Target, a restriction endonuclease domain-containing protein from Acidobacteriota (possibly a single domain of it): MKKFEEVLALYRRHGWQLARVLMSEESRGGLPQSVGVGADLFGDVPVNESVVDAMWFRREAQEGREAWELRLVGDPPFALLEVFEPDEAEEDREDVRREMEARLRERAAPPA

Starting design, a 70-residue minibinder: RPFIEFPDVDTELSFLIFDFADIIDSYPKDDPEFKKAYDAFLKFKNNPSDKAIQKELKKELEEFKESLKQ

Co-folded model of the target and the binder:
């Protein structure tokens, strides 16, 4: 939980907005039900179950573009960045974001 | 579709890289400060986990960003 807070504060300081949270069963299961901490820290931002702990951030870029960054919550640091052109369809953007999540899972969660 | 990966990259450096990547296509390519930053950026893309390369890139991006304030 404190790691999520640290990442969030750092990204906000640099003009990024939290868009989505991915939370593992382990991280979520270590909290009293899904209410208190998540609501205070993440507001109305969607929190989805995942095998990894990660946060999606978005920010305006030049010429109407929009940047999305997927940040692994944990060590060692890992992140993925993509910048979308203003005329890209949301369906295509979402396909790319799913691809980025797959890459994050591949990097972060070697099955044991 | 090639997204940028930041393996073992501190978050401050990732912010500098975003700011630089955002202007690459539109910035004059013959500017010496841009060339230095761009060369360091290419080294990073080829070996993003190398800490010496990350340190060099951070230095060059900070210098390039400072040159824009002039």
């Amino acid at each position: 939980m404190k790691k999520f807070e640290e990442v969030l504060a750092l990204y906000r300081r640099h003009g990024w907005q939290l868009a989505r949270v991915l939370m593992s069963e382990e991280s979520r299961g270590g909290l009293p039900q899904s209410v208190g901490v998540g609501a205070d820290l993440f507001g109305d931002v969607p929190v989805n179950e995942s095998v990894v702990d990660a946060m999606w951030f978005r920010r305006e870029a030049q010429e109407g573009r929009e940047a999305w960054e997927l940040r692994l919550v944990g060590d060692p640091p890992f992140a993925l960045l993509e910048v979308f052109e203003p005329d890209e369809a949301e369906e295509d953007r979402e396909d790319v974001r799913r691809e980025m999540e797959a890459r994050l899972r591949e990097r972060a969660a070697p099955p044991a | 579709r090639p997204f940028i990966e930041f393996p073992d990259v501190d978050t401050e450096l990732s912010f500098l890289i975003f700011d630089f990547a955002d202007i690459i296509d539109s910035y004059p390519k013959d500017d010496p400060e841009f060339k230095k930053a761009y060369d360091a950026f290419l080294k990073f893309k080829n070996n993003p986990s190398d800490k010496a390369i990350q340190k060099e890139l951070k230095k060059e991006l900070e210098e390039f960003k400072e040159s824009l304030k002039q």

The binder's short strand paired with the target's strand at Ala79 and Leu81. Its first helix lay across target Leu10, Tyr11, His14 and Trp16 and reached toward Arg59 and Gln62. All structures and outcomes here were computed from models of the interface, not measured. Each trial changed binder residues in the incumbent, the best design up to that point, and was judged against it.

The first trial changed Pro7 to Asp and Asp19 to Glu, and predicted binding improved. On the strand, Asp7 kept proline's contact with target Phe78 and added a salt bridge to Arg107. In the helix, Glu19 retained the bridge to target Arg59. The added charge pair was a plausible source of the gain, though the changes were not separated. Both were carried forward.

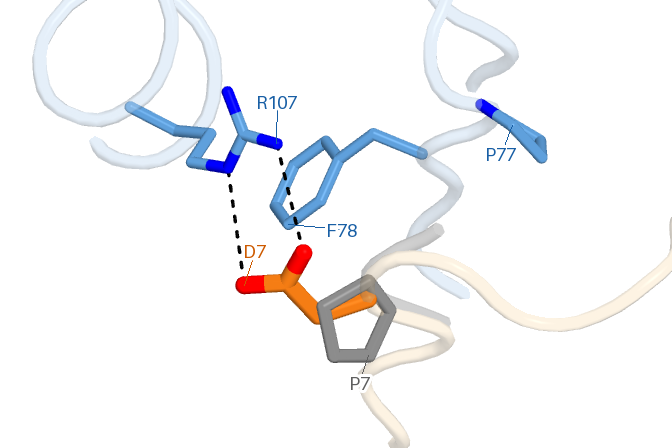
Pro7 to Asp near target Phe78 and Arg107, with the old side chain gray, the new one orange and target residues blue. These views use one predicted model apiece and draw its polar contacts as dashes; a bond that most other predictions lack is treated as absent in the text.

With Phe6 to Met and Asp22 to Gln, binding was expected to fall far below the incumbent's. Met6 preserved the strand's backbone hydrogen bond to target Ala79 but no longer packed on Leu81. Neutral Gln22 still touched target Ala61 and Gln62 but gave up aspartate's salt bridge to Arg65. The binder's Glu19 also lost its bridge.

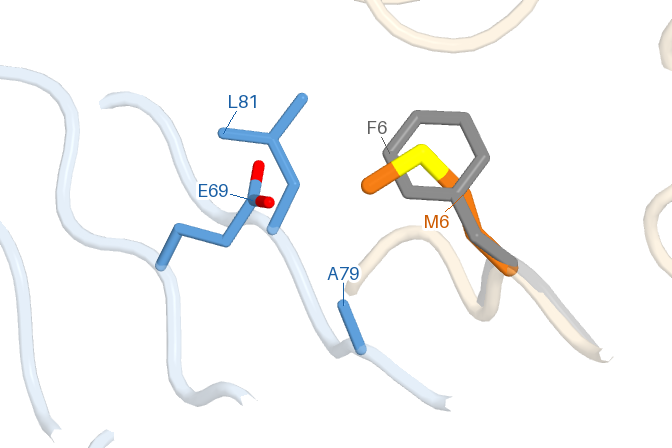
Phe6 to Met beside target Glu69, Ala79 and Leu81.

Changing Glu5 to Arg and Ile23 to Glu was about neutral for modelled binding, and the incumbent stayed. Arg5 still lay against target Phe78 and Leu80, but lost the bridge to Arg103 and brought positive charge near Arg107. Glu23 made fuller contact with target Gln62, which may have compensated.

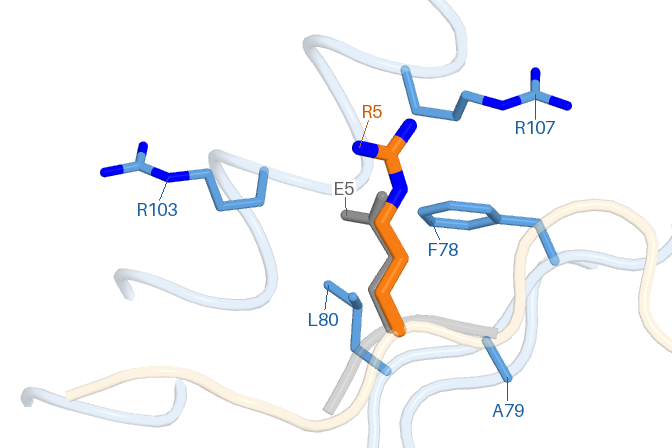
Glu5 to Arg among target Phe78, Leu80, Arg103 and Arg107.

Thr11 to Met, Asp25 to Lys, Ser26 to Thr and Lys65 to Phe together appeared to improve predicted binding. In the first helix, Met11 gave up a hydrogen bond to target Arg71 but packed on Tyr11 as well as Leu10 and Arg71, a largely nonpolar surface suited to a flexible, greasy side chain. Thr26 gained a hydrogen bond to target Gln62, while binder positions 25 and 65 made no steady contact before or after. All four were kept, with no way to apportion credit.

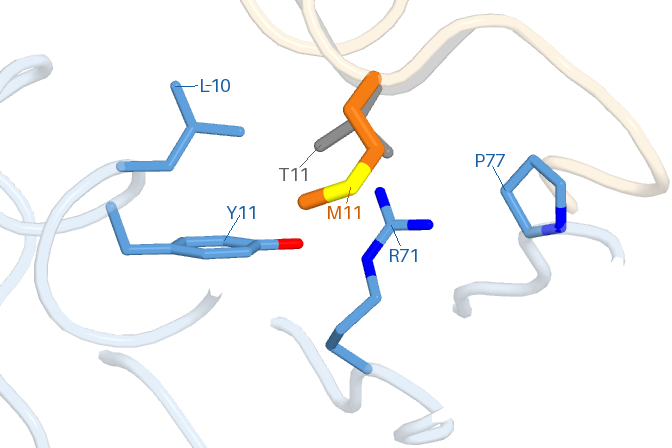
Thr11 to Met near target Leu10, Tyr11 and Arg71.

For Pro2 to Ile, Asp7 to Tyr, Phe15 to Asn and Glu19 to Lys, the prediction was much weaker binding. Phe15 had packed against target Leu10, Tyr11, His14 and Trp16; small, polar Asn15 left that patch and hydrogen-bonded to Arg59. Tyr7 and Lys19 removed the salt bridges to target Arg107 and Arg59. A new backbone bond from Ile2 to target Val83 was apparently too little in return.

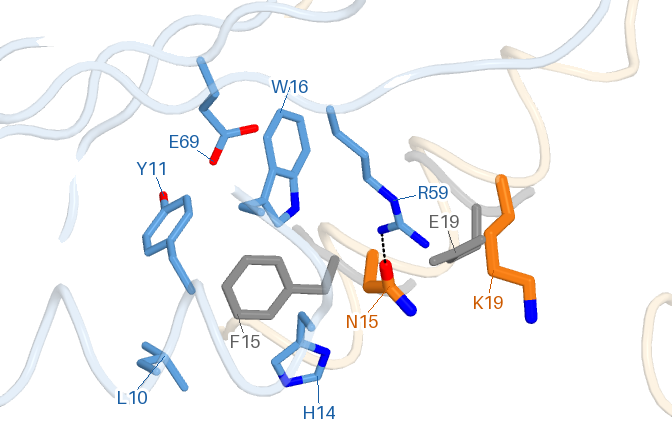
Phe15 to Asn and Glu19 to Lys near target Tyr11, His14, Trp16 and Arg59.

Once Phe18 changed to Trp, Asp22 to Glu and Thr26 to Val, expected binding dropped sharply. The larger ring at 18 kept its contacts and added target Ala61 and Val83. Glu22 held the salt bridge to target Arg65 but lost the hydrogen bond involving the backbone, and Val26 lacked the hydroxyl to bond with Gln62. Those losses, or crowding by tryptophan, may have outweighed the extra packing.

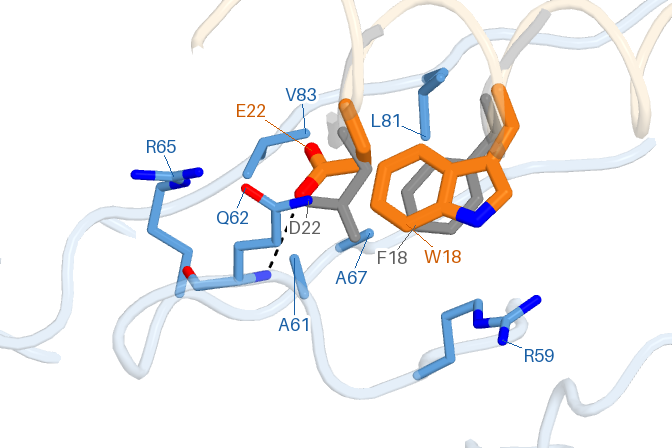
Phe18 to Trp and Asp22 to Glu near target Ala61, Gln62, Arg65 and Val83.

In the model, the combination of Pro2 to Glu, Phe3 to Pro and Glu5 to Val was beneficial. The salt bridge to target Arg103 moved from position 5 to Glu2 in the N-terminal loop. Val5, a branched residue well suited to strands, kept the packing on target Phe78 and Leu80. Pro3 exchanged phenylalanine's broad contact with target Leu80, Glu99, Met100 and Arg103 for contact with Glu82, and perhaps stiffened the loop. This variant became the incumbent.

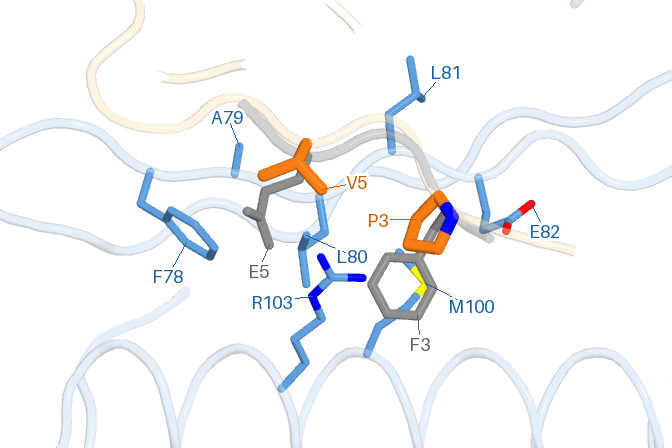
Phe3 to Pro and Glu5 to Val near target Phe78, Leu80, Glu82 and Arg103.

Ile4 to Ala, Asp7 to Glu and Phe15 to His severely impaired computed binding. Each new residue kept its predecessor's partners, so the contacts explained little. Alanine offered target Leu81 less surface, however, and histidine was a more polar ring for the patch around target Trp16.

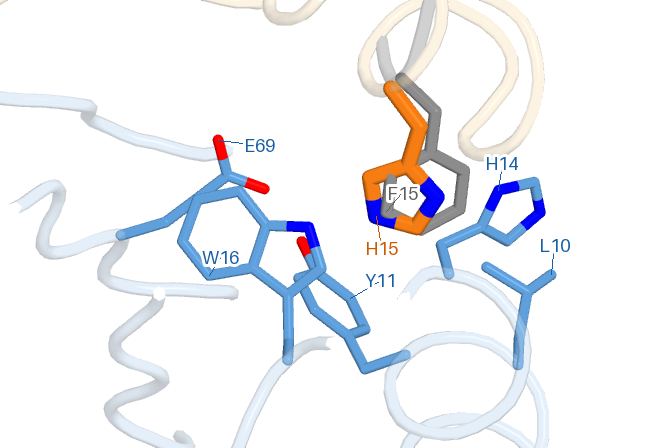
Phe15 to His against target Leu10, Tyr11, His14 and Trp16.

The result for Pro3 to Phe and Met11 to Pro was weaker predicted binding. Phe3 recovered its earlier packing, but Glu2 lost its bridge to target Arg103 and Arg1 its hydrogen bond to the backbone of target Val83. Pro11 added contact with target Pro77, though proline can also strain a helix.

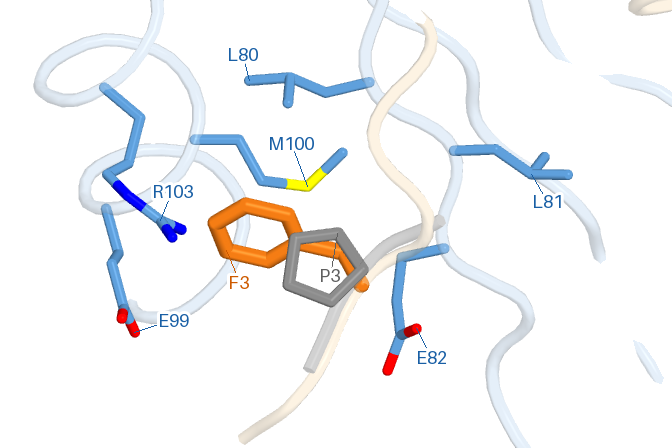
Pro3 to Phe near target Leu80, Glu82, Met100 and Arg103.

A variant with Glu2 to Asp, Phe15 to Met and Asp22 to Asn was expected to bind far less well than the incumbent. Asp2 still bridged to target Arg103. Met15 no longer reached target Trp16, and Asn22 retained only a hydrogen bond to Gln62, so the helix seemed to have loosened at both places.

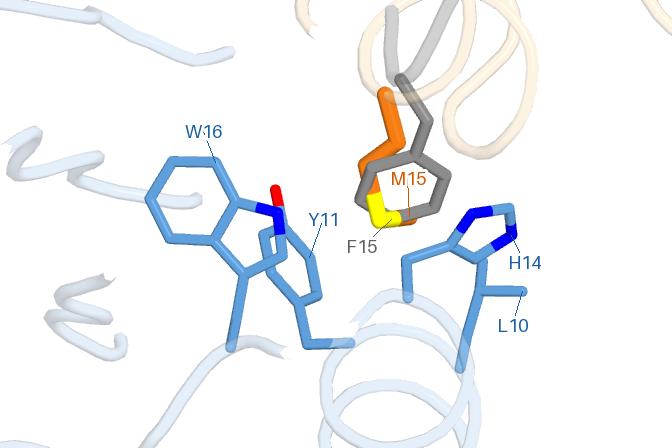
Phe15 to Met beside target Leu10, Tyr11, His14 and Trp16.

For modelled binding, changing Pro3 to Val, Ile4 to Gln and Met11 to Trp was strongly detrimental. Trp11 spread onto target Val7, Tyr11 and Pro77, and Val3 moved from Glu82 to Leu80 and Met100. Yet the Arg1 hydrogen bond and Glu2 bridge disappeared again, and Gln4 put a polar side chain on nonpolar target Leu81.

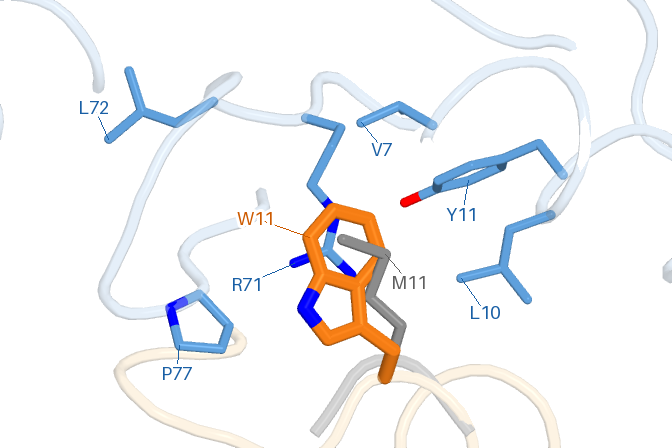
Met11 to Trp among target Val7, Leu10, Tyr11, Arg71 and Pro77.

Val5 to Pro, Asp7 to Ala, Asp8 to Gly and Ala52 to Lys appeared to weaken predicted binding greatly. Proline, a poor fit for most strands, only grazed the target where Val5 had packed, and Ala7 could not bridge to target Arg107. Gly8 kept the backbone bond to target Pro77, and position 52 stayed out of contact.

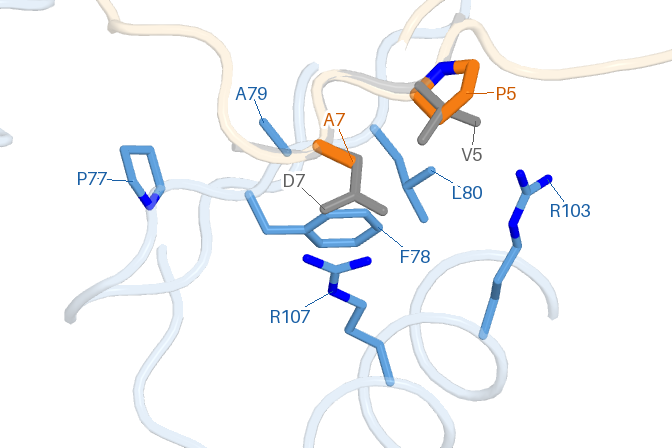
Val5 to Pro and Asp7 to Ala near target Phe78, Leu80 and Arg107.

With Phe6 to Leu, Glu12 to Trp, Phe15 to His and Ile23 to Thr, computed binding deteriorated. Leu6 lost the packing on target Glu69 and Leu81, and His15 this time touched only target His14. The binder's Met11 and Ser14 both let go of target Arg71. Positions 12 and 23 had little contact in either form.

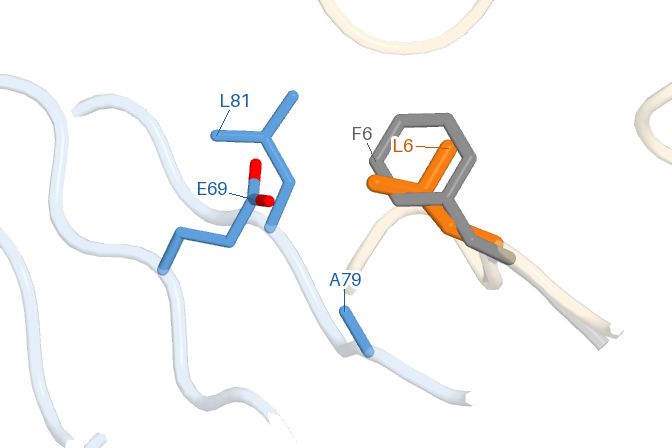
Phe6 to Leu near target Glu69, Ala79 and Leu81.

When Val5 changed to Glu and Asp7 to Pro, both starting residues, binding was expected to decrease. Glu5 bridged to target Arg103 again but no longer packed on Phe78, while Pro7 gave up the bridge to Arg107. Since Glu2 already paired with target Arg103, another acid there may have added little.

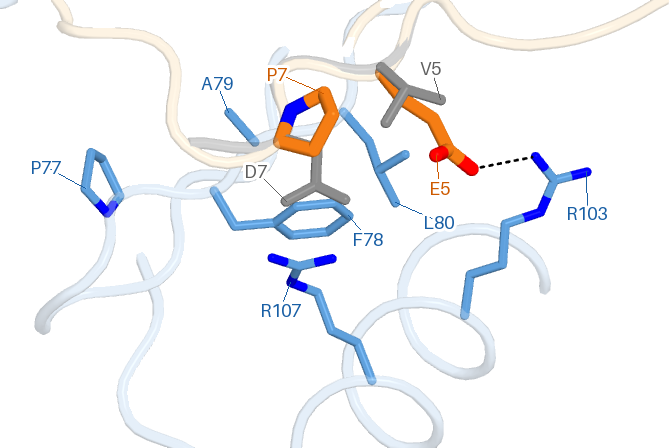
Val5 to Glu and Asp7 to Pro near target Phe78, Leu80, Arg103 and Arg107.

Asp7 to Glu with Asp22 to Asn was detrimental in the prediction. Glu7 kept both target Phe78 and the Arg107 bridge. Asn22 preserved aspartate's packing and hydrogen bonds but not its salt bridge to target Arg65. That pointed to the charge at 22, although the longer acid at 7 could also have contributed.

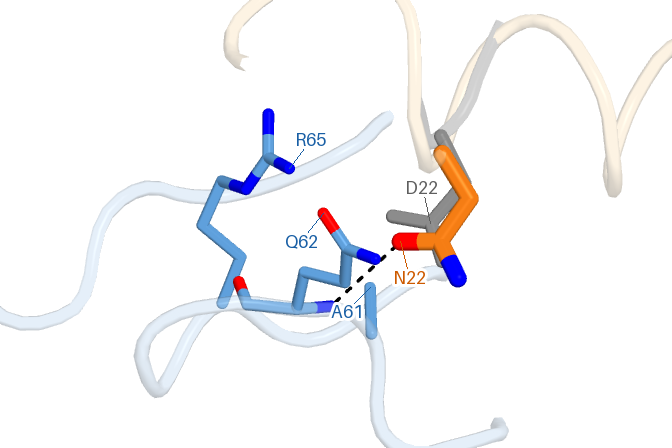
Asp22 to Asn beside target Ala61, Gln62 and Arg65.

Pro3 to Val and Asp22 to Ala cut modelled binding steeply. Ala22 had no side-chain charge or polar group, lost the bonds to target Gln62 and Arg65, and only brushed Gln62. Val3 packed on target Leu80 and Met100, and as in the other replacements of Pro3, the Arg1 hydrogen bond and Glu2 bridge were lost.

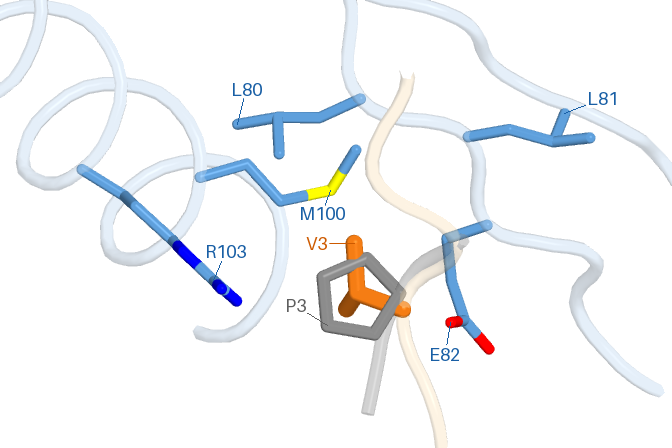
Pro3 to Val near target Leu80, Glu82, Met100 and Arg103.

For Arg1 to Glu, Phe6 to Tyr, Met11 to Arg and Glu12 to Ile, the forecast was far weaker binding. Arg1 had bridged to target Glu82 and Glu88 and packed on Phe84 and Val96; Glu1, presumably repelled by those acids, hardly touched the target. Arg11 gained a bridge to target Glu69 and a hydrogen bond to Tyr11 but sat near the like-charged Arg71, which lost its bond to binder Ser14. Tyr6 kept phenylalanine's contacts, and Ile12 made no steady ones.

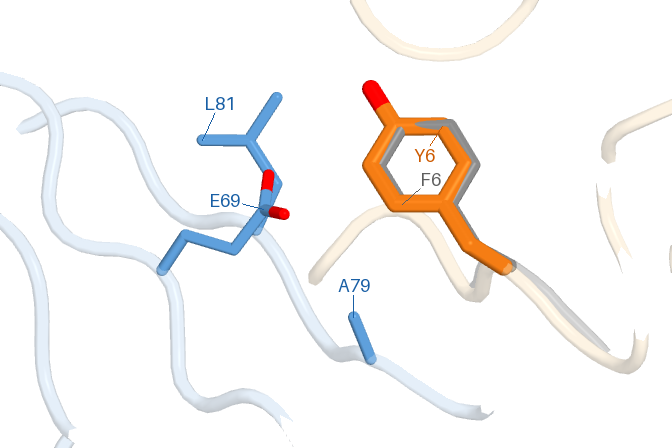
Phe6 to Tyr near target Glu69, Ala79 and Leu81.

After Asp7 changed to Pro and Phe15 to Leu, expected binding fell below the incumbent's. Pro7 again forfeited the bridge to target Arg107. Leu15 touched the same residues as phenylalanine, though perhaps less snugly without a flat ring.

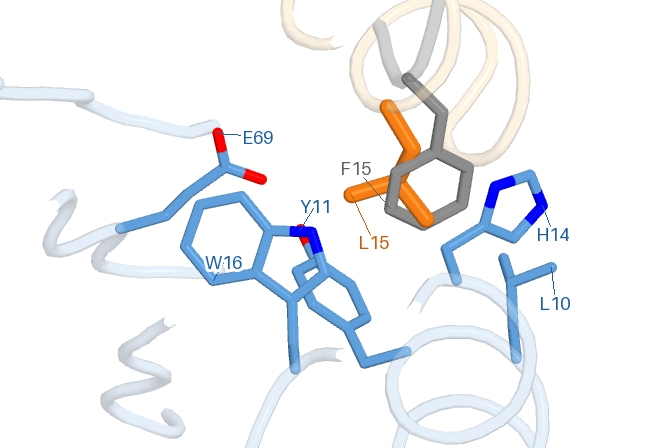
Phe15 to Leu against target Leu10, Tyr11, His14 and Trp16.

The best design overall came from the seventh trial. It had a confidently modelled interface and was predicted to bind far better than the start. Its changed residues were Glu2, Pro3, Val5, Asp7, Met11, Glu19, Lys25, Thr26 and Phe65.

Final design: REPIVFDDVDMELSFLIFEFADIIKTYPKDDPEFKKAYDAFLKFKNNPSDKAIQKELKKELEEFFESLKQ

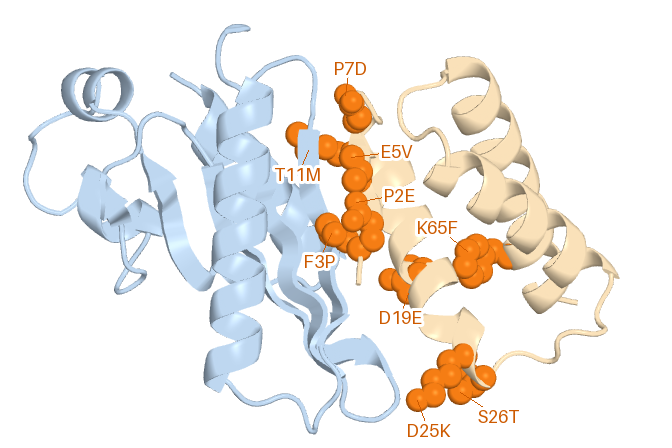
The final complex, with the target pale blue, the binder pale orange and side chains that differ from the start as orange spheres.

The predictions favored a binder strand paired with target Ala79 and Leu81, with nonpolar Ile4 and Val5 and an aromatic Phe6. In the helix they favored Met11 on target Leu10 and Arg71, Phe15 on the patch from Leu10 to Trp16, and Phe18 against Trp16, Ala67 and Leu81. Around this core they favored complementary charges: Arg1 for target Glu82 and Glu88, Glu2 for Arg103, Asp7 for Arg107, Glu19 for Arg59 and Asp22 for Arg65, with Pro3 apparently holding the N-terminal loop in place.

Because changes always came in groups, each preference was an inference. The predictions argued against replacing the phenylalanines at 6 and 15 with smaller or more polar residues, removing the acids at 7 and 22, reversing the charge at 1 or 19, and putting proline at 5. They also argued against bulk for its own sake, since tryptophan at 11 or 18 touched more of the target in designs expected to bind much less well.